Client: Which surface of my target, a DUF1540 domain-containing protein from Clostridium, does this 88-residue minibinder cover?

Target: MTTLRCTVSDCAHNKQSHCCNQTIGVGGGVNASAADETMCKDFIANAGSLTSSNEVPNPNLLITCNASSCVHNANRSCTANSVDISSNVTACTSCDTECSTFAEK

Starting binder: GLMERWRELVEMLRMVRRMEAAPGASAGTKRRAQRIADRIRREMAETERELHALRARGEDVAAEQREKDELDMQMLMLKRQRRRAAAQ

Predicted complex (target, then binder):
């Protein structure tokens, strides 16, 4: 379990800088060399209506990750104690998000 | 299908980003490219929401998700290329 902070307020799963999901997947190439080469695969743009029973933010998630180049990646699982998901732009798609905790080996 | 549409949108966005970054592109050309890219990104957002809605209804979208993952990786590699070009 990893503490997740998510500042992507454009995501329908975002509440008070936390995610309401039980798990997320971080995508990106195995050889990602920077945080902007990663993404949250579970991002959904808030412009659409979502039927949700997740009223409570979940600060501790299971995080899988495809970026083997990250020091925190062990067998496609994140071993960091905390992870930040962010976006440098107004996020419209999952590719606009990134794991800003990413650190290249 | 849904992933055929995603693939088309990714290809269009890639082409528009190349046009925006082309050497000698006028400011007007860059602004047009940015407006087109914004429209494409909105359609991509709709397509992602459709995939999510299918999953939320209990549909089996594993194959669609795998294909999307591959296409999204291509877009992330484009970010690397653009970052490295900007750093020169």
């Amino acid at each position: 379990m990893t503490t997740l902070r998510c500042t992507v307020s454009d995501c329908a799963h975002n509440k008070q800088s936390h995610c309401c999901n039980q798990t997320i997947g971080v995508g990106g190439g195995v050889n990602a060399s920077a945080a902007d080469e990663t993404m949250c695969k579970d991002f959904i743009a808030n412009a659409g209506s979502l039927t949700s029973s997740n009223e409570v933010p979940n600060p501790n998630l299971l995080i899988t990750c495809n970026a083997s180049s990250c020091v925190h990646n062990a067998n496609r699982s994140c071993t960091a104690n905390s992870v930040d998901i962010s976006s440098n732009v107004t996020a419209c798609t999952s590719c606009d998000t990134e794991c800003s905790t990413f650190a290249e080996k | 299908g849904l992933m055929e549409r995603w693939r088309e949108l990714v290809e269009m966005l890639r082409m528009v980003r190349r046009m925006e970054a082309a050497p000698g592109a006028s400011a007007g050309t860059k602004r047009r490219a940015q407006r087109i890219a914004d429209r494409i990104r909105r359609e991509m957002a709709e397509t992602e929401r459709e995939l999510h809605a299918l999953r939320a209804r209990g549909e089996d979208v594993a194959a669609e998700q795998r294909e999307k993952d591959e296409l999204d990786m291509q877009m992330l590699m484009l970010k690397r290329q653009r970052r490295r070009a900007a750093a020169q």

Consultant: A patch made mostly of loops, with short stretches of strand and helix. On the binder's second helix, R41 pairs with target D96, and E48 hydrogen-bonds to target S94. On its third, D69 pairs with target K41, D72 and L76 cover target M39, and R80 and R83 meet the acidic spot formed by target D36 and E37. All structures and outcomes here come from computation, not measurement. Each step is compared with the reference, meaning the best design so far.

Client: True or false: D38->E changes binding very little.

Consultant: True, as predicted. Neither acid makes lasting contact with the target from this spot on helix 2, so the extra length probably has nothing to reach. The starting design remains the reference.

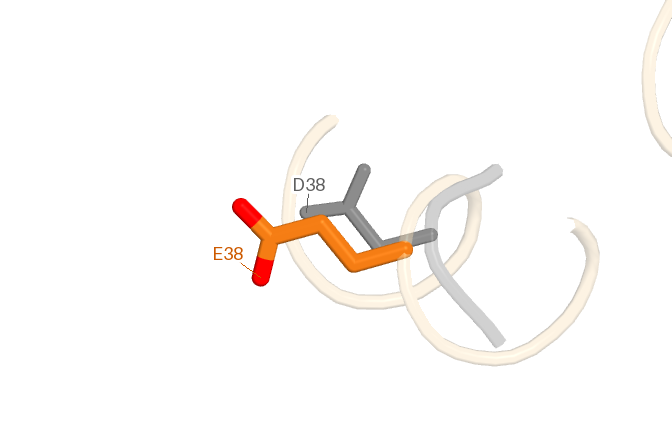
D38->E, with the old side chain gray and the new one orange; target residues, blue in close-ups, are too distant to appear here. Each close-up shows one of several predicted models, with close polar atoms joined by dashes; the text goes by what most predictions agree on, which may be fewer bonds.

Client: Is R84->Q something I'd regret ordering, binding-wise?

Consultant: Not really; predicted binding is about the same. The arginine only grazes target S33, and glutamine finds no stable partner, so there seems little to lose. The swap isn't kept.

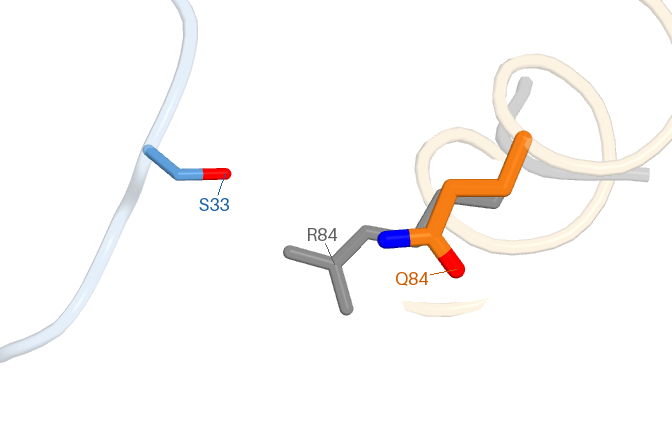
R84->Q beside target S33.

Client: Is M44->E + R49->Q + R80->M a stronger or weaker binder than the reference?

Consultant: Weaker, by prediction. Binder M80 lies against target D36 and E37, but lacks the arginine's salt bridge to E37 and hydrogen bond to the N31 backbone. Binder E44 leans more firmly on target T93, while position 49 stays peripheral. Removing a positive charge from an acidic spot is a plausible cause, though the swaps aren't separated.

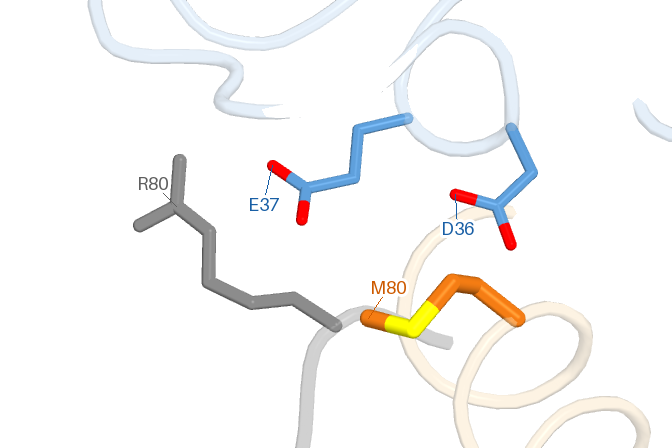
R80->M near target D36 and E37, with the old binder overlaid on the new pose.

Client: True or false: D72->I makes little difference to binding.

Consultant: False; predicted binding deteriorates sharply. Isoleucine touches target M39 and C95, as aspartate does. Nearby, binder K68 loses its hydrogen bond to target S94, and binder M73 shifts from target G29 to G28. The site may prefer a small polar side chain, but these contacts don't explain so large a drop.

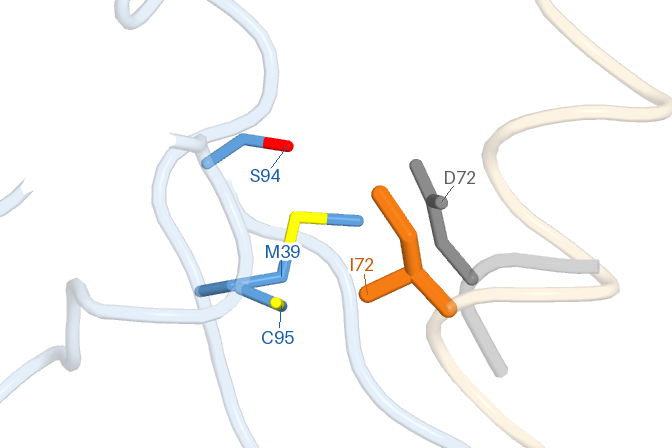
D72->I among target M39, S94 and C95.

Client: Would I regret ordering E48->S + H52->V + R83->H?

Consultant: Probably; modelled binding gets far worse. Binder S48 loses the glutamate's hydrogen bonds to target S94. Binder H83, shorter than arginine and mostly neutral, gives up the salt bridges to target D36 and E37 and the bond to S33. Binder V52 still meets target I44. Both helices lose polar contacts together, so no single swap takes the blame.

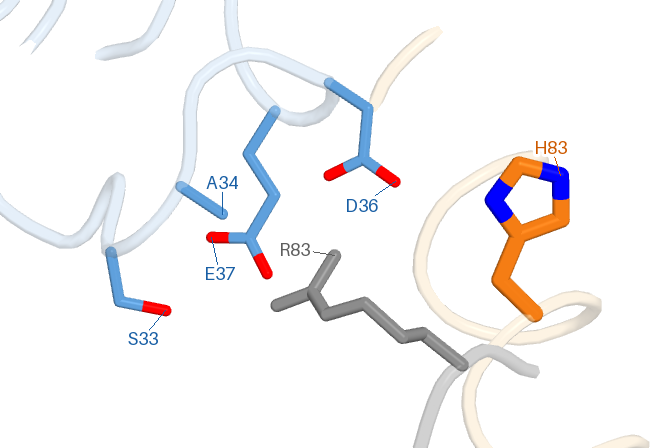
R83->H with target S33, A34, D36 and E37.

Client: Is the Q65->Y variant stronger or weaker?

Consultant: Neither; it's predicted to be on par with the reference, which stays. Neither side chain holds on to the target from this helix 3 position. Elsewhere, binder H52 and R55 gain polar contacts with target F43 and D42, while binder K68 releases target S94, with no clear net effect.

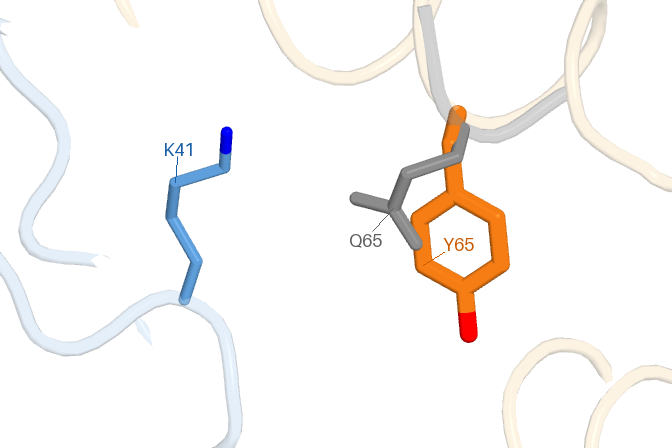
Q65->Y near target K41.

Client: True or false: E48->L leaves binding much as it is.

Consultant: False; computed binding falls a long way. Glutamate rests against target T93 and hydrogen-bonds to both the side chain and backbone of S94. Leucine's side chain cannot hydrogen-bond and merely skims target F43, I44 and S94. This lone swap suggests that hydrophobic bulk is no substitute for those bonds.

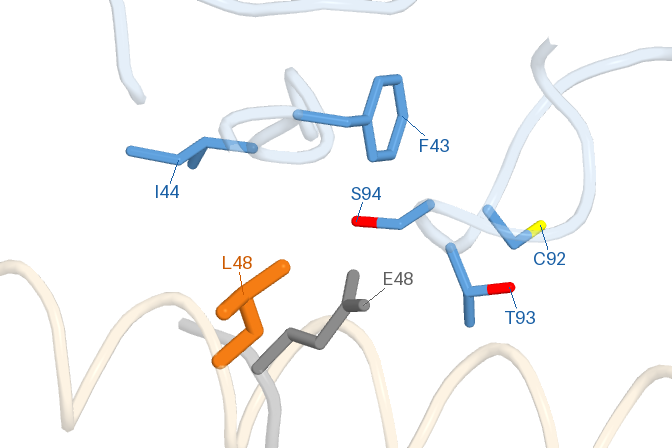
E48->L with target F43, I44, T93 and S94.

Client: Is A45->G + M73->Q + L76->I an order I'd regret?

Consultant: No, it improves predicted binding and becomes the reference, with all three swaps carried forward. Binder G45 eases off target C92, and binder Q73 off target G29. Binder I76 keeps target E37 and M39 while trading T38 for G28. Meanwhile binder R42 settles against target C92, and binder M44 and E48 gain contacts with target T93. Glycine may let helix 2 sit closer, but the credit belongs to the set.

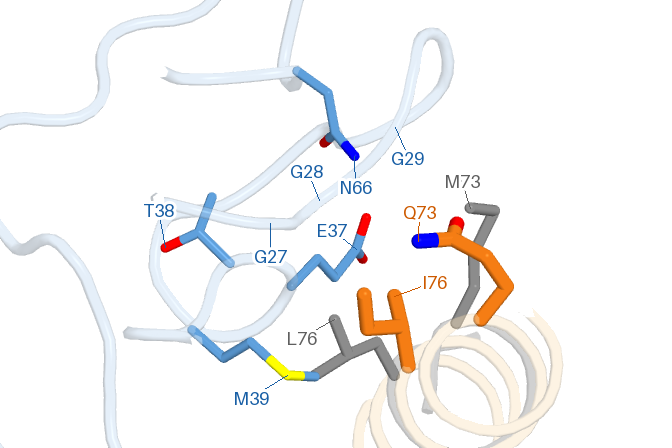
L76->I + M73->Q beside target G27 to G29 and E37 to M39.

Client: Is R42->Q + E48->Q + R49->Y stronger or weaker than this new reference?

Consultant: Much weaker, in the prediction. Binder Q48 still hydrogen-bonds to target S94 and adds the F43 backbone, but loses T93. Binder Q42 loosens from target C92, while binder Y49 keeps target I44. Binder M44 and K68 also lose their partners. A slacker hold on target C92 to S94 may be the cause, whichever swap drives it.

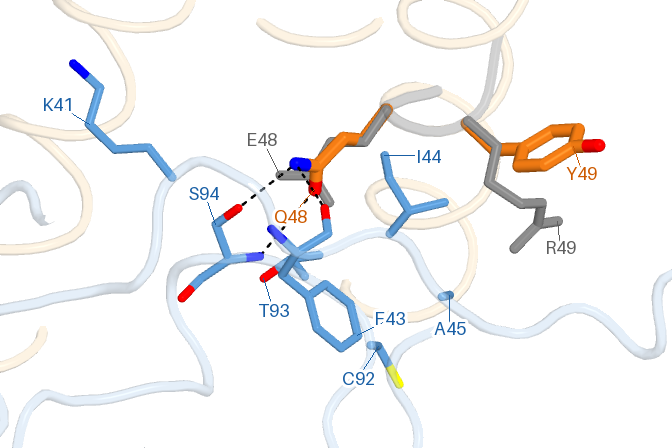
E48->Q + R49->Y with target F43, I44, T93 and S94.

Client: True or false: G45->F hardly affects binding.

Consultant: False; expected binding is far poorer. Phenylalanine presses on the target's A45 and C92, which glycine only brushes. But binder R41 and R42 come off target C92, and binder M44 off target T93. The ring probably acts as a wedge, making its own contacts at its neighbours' expense.

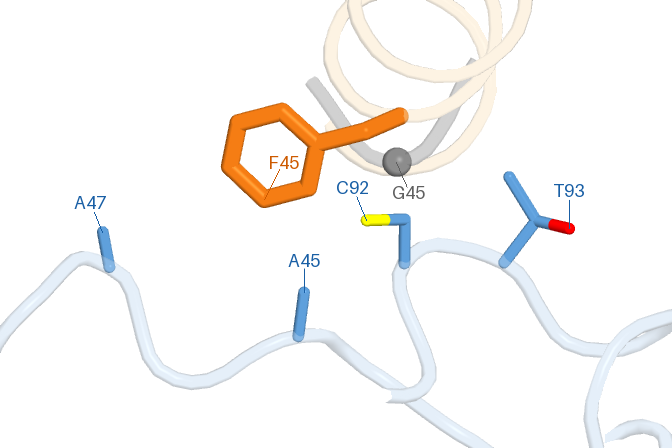
G45->F facing target A45, A47, C92 and T93.

Client: Would E48->T be a purchase to regret?

Consultant: Probably; predicted binding gets much worse. Threonine loses the hydrogen bonds to target T93 and S94 and only grazes F43 and I44. Binder K68 and D69 also let go of target S94 and K41. Polarity without reach appears insufficient.

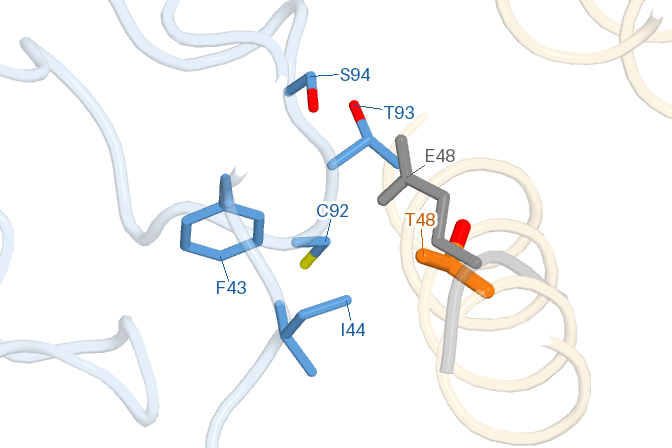
E48->T near target F43, I44, T93 and S94.

Client: Stronger or weaker with E48->K + D72->Y + Q73->L?

Consultant: Far weaker, as computed. The binder can't be placed reliably on the target, so new contacts can't be read. Reversing the charge that faces target T93 and S94 and putting a large ring beside target M39 are both plausible causes.

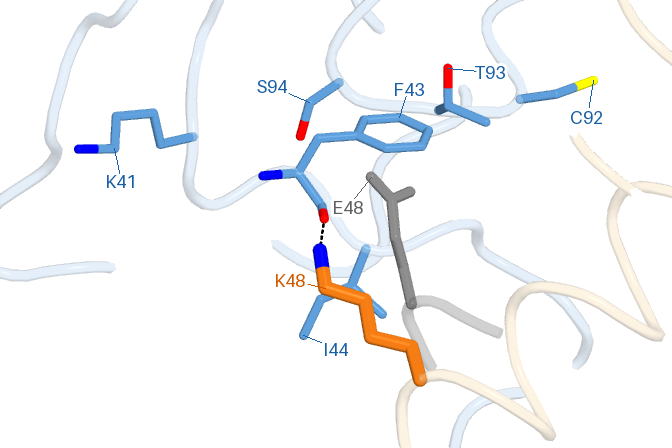
E48->K with target K41, F43, T93 and S94.

Client: True or false: E48->D changes binding very little.

Consultant: False; modelled binding deteriorates. Aspartate retains the charge and a hydrogen bond to target T93, but is a carbon shorter and loses S94. The penalty is milder than with leucine or threonine, suggesting that both the acid and its reach matter.

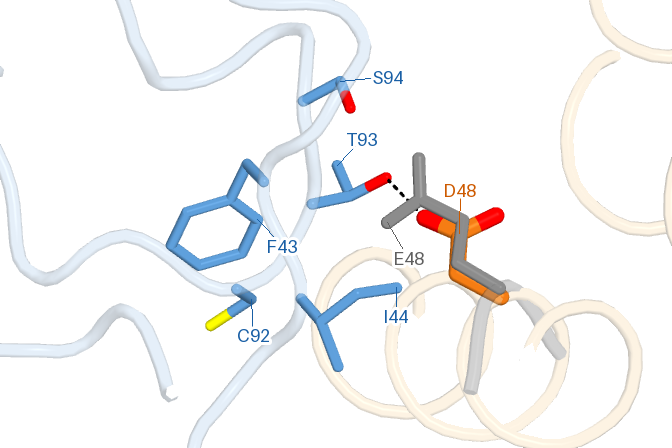
E48->D beside target C92, T93 and S94.

Client: Am I likely to regret D72->K?

Consultant: Probably; binding is predicted to worsen. Lysine still touches target M39, and binder K79 and R80 find new backbone partners, but binder D69 loses its salt bridge to target K41, and binder K68 its bond to target S94. A positive charge among those lysines may be disruptive, although neutral isoleucine also fares badly here, so repulsion can't be the whole story.

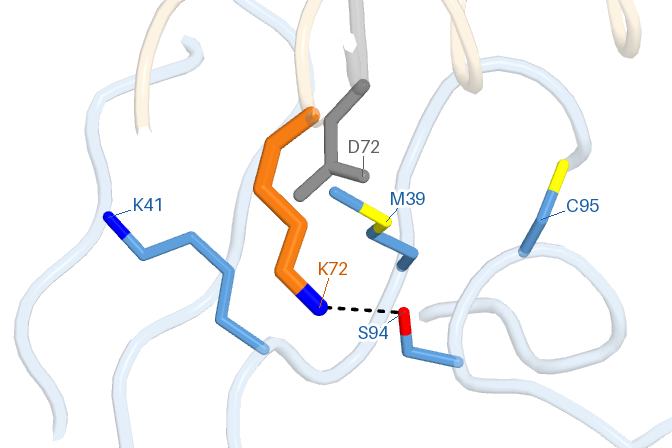
D72->K among target M39, K41, S94 and C95.

Client: Does R49->K + D69->H + R83->I bind more strongly or more weakly?

Consultant: More weakly, by prediction. Binder K49 preserves the contact with target I44. However, binder H69 forfeits the salt bridge to target K41, and binder I83 touches target D36 without pairing with it or E37. The lost charge pairs are the likely cost, in unknown shares.

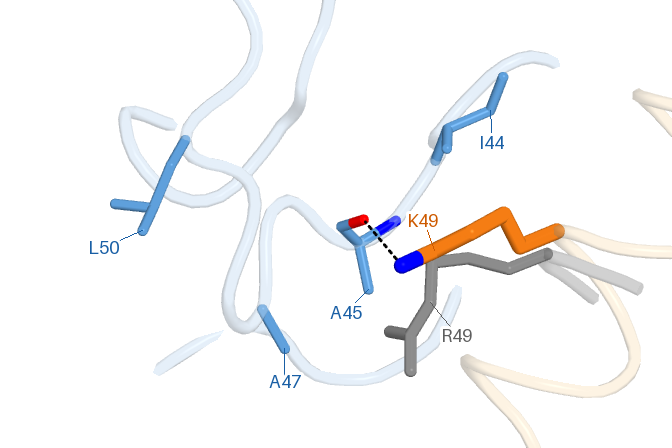
R49->K with target I44, A45, A47 and L50.

Client: True or false: R83->Q alone makes little difference.

Consultant: False; computed binding declines. Glutamine stays against target D36 but cannot form the arginine's salt bridges to D36 and E37. Binder M44 also slips off target T93. This single swap supports a need for positive charge at binder position 83.

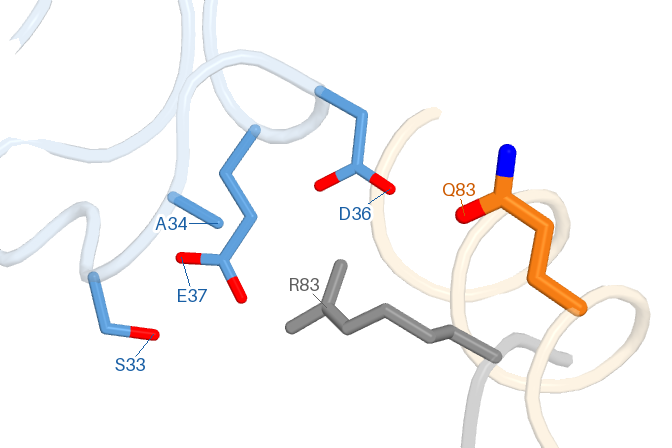
R83->Q facing target S33, A34, D36 and E37.

Client: Would I be sorry to order R41->Q + E48->V + D69->E?

Consultant: Probably; expected binding is far worse, and no dependable pose emerges. In the reference, binder R41 bonds to the target's T90 backbone and D96, E48 to target T93 and S94, and D69 to target K41. Earlier steps make the loss of E48 a suspect, but the other swaps can't be judged separately.

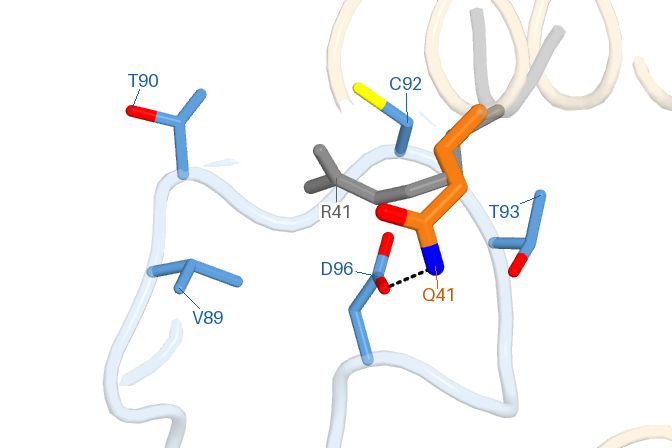
R41->Q near target T90, C92, T93 and D96.

Client: Is D69->W + Q73->Y + I76->N stronger or weaker?

Consultant: Weaker, as modelled. Binder W69 lies against target K41 without the salt bridge, and binder Y73 only skims target G28. Binder N76 gains a hydrogen bond to the target's E37 backbone but gives up G28 and M39. The new bond apparently doesn't repay the combined losses.

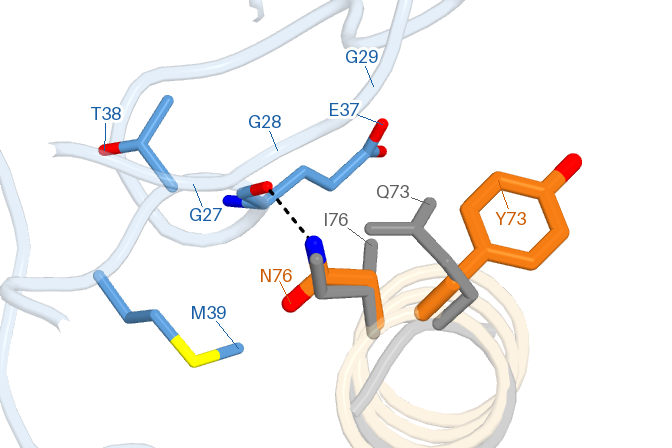
I76->N + Q73->Y with target G27 to G29 and E37 to M39.

Client: True or false: I76->Y changes binding very little.

Consultant: False; predicted binding improves, making this the reference. Tyrosine retains isoleucine's contacts with target G28, E37 and M39, extends over G27, G29 and T38, and hydrogen-bonds to the G27 and G28 backbone. Glycines leave their backbone accessible, which probably suits a flat ring tipped with a hydroxyl. Binder Q73 and R83 also gain hydrogen bonds to target V30 and S33.

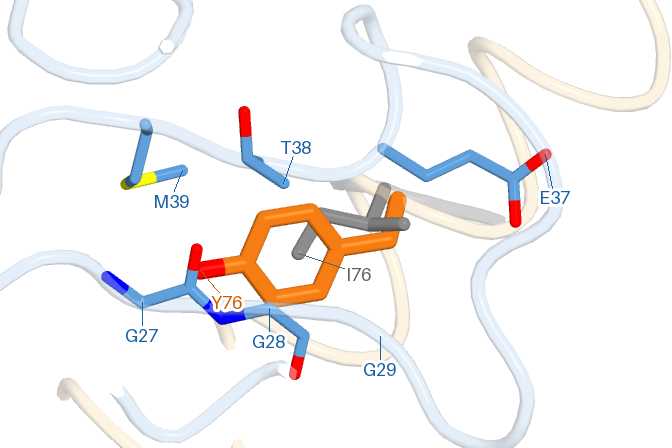
I76->Y beside target G27 to G29 and E37 to M39.

Client: Which design is best overall?

Consultant: The one carrying A45->G + M73->Q + L76->Y. Its predicted binding is far better than the starting design's, and its interface is modelled with confidence.

Final binder: GLMERWRELVEMLRMVRRMEAAPGASAGTKRRAQRIADRIRREMGETERELHALRARGEDVAAEQREKDELDQQMYMLKRQRRRAAAQ

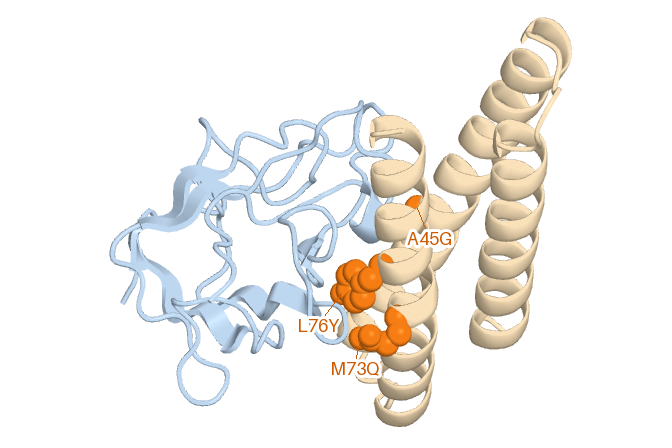
The whole final complex, with the target pale blue, the binder pale orange and side chains that differ from the start as orange spheres.

Client: So what does this target want from a binder?

Consultant: On binder helix 2, the predictions favor glutamate at 48, long enough to bond with both target T93 and S94; even aspartate falls short. They favor a tiny residue at 45, which seems to leave room for binder R41, R42 and M44 against target C92 and T93.

On helix 3, they favor tyrosine at 76 over the target's glycine stretch, aspartate at 72 beside target M39, and arginine at 83 against target D36 and E37. The salt bridges from binder R41, D69 and R80 look worth keeping, though that evidence comes only from combined swaps. The swaps at binder 38, 65 and 84 matter little.

The predictions argue against bulk at binder 45, shortening or neutralizing E48, a hydrophobic or positive residue at 72, and removing the positive charge that faces the target's acidic loop.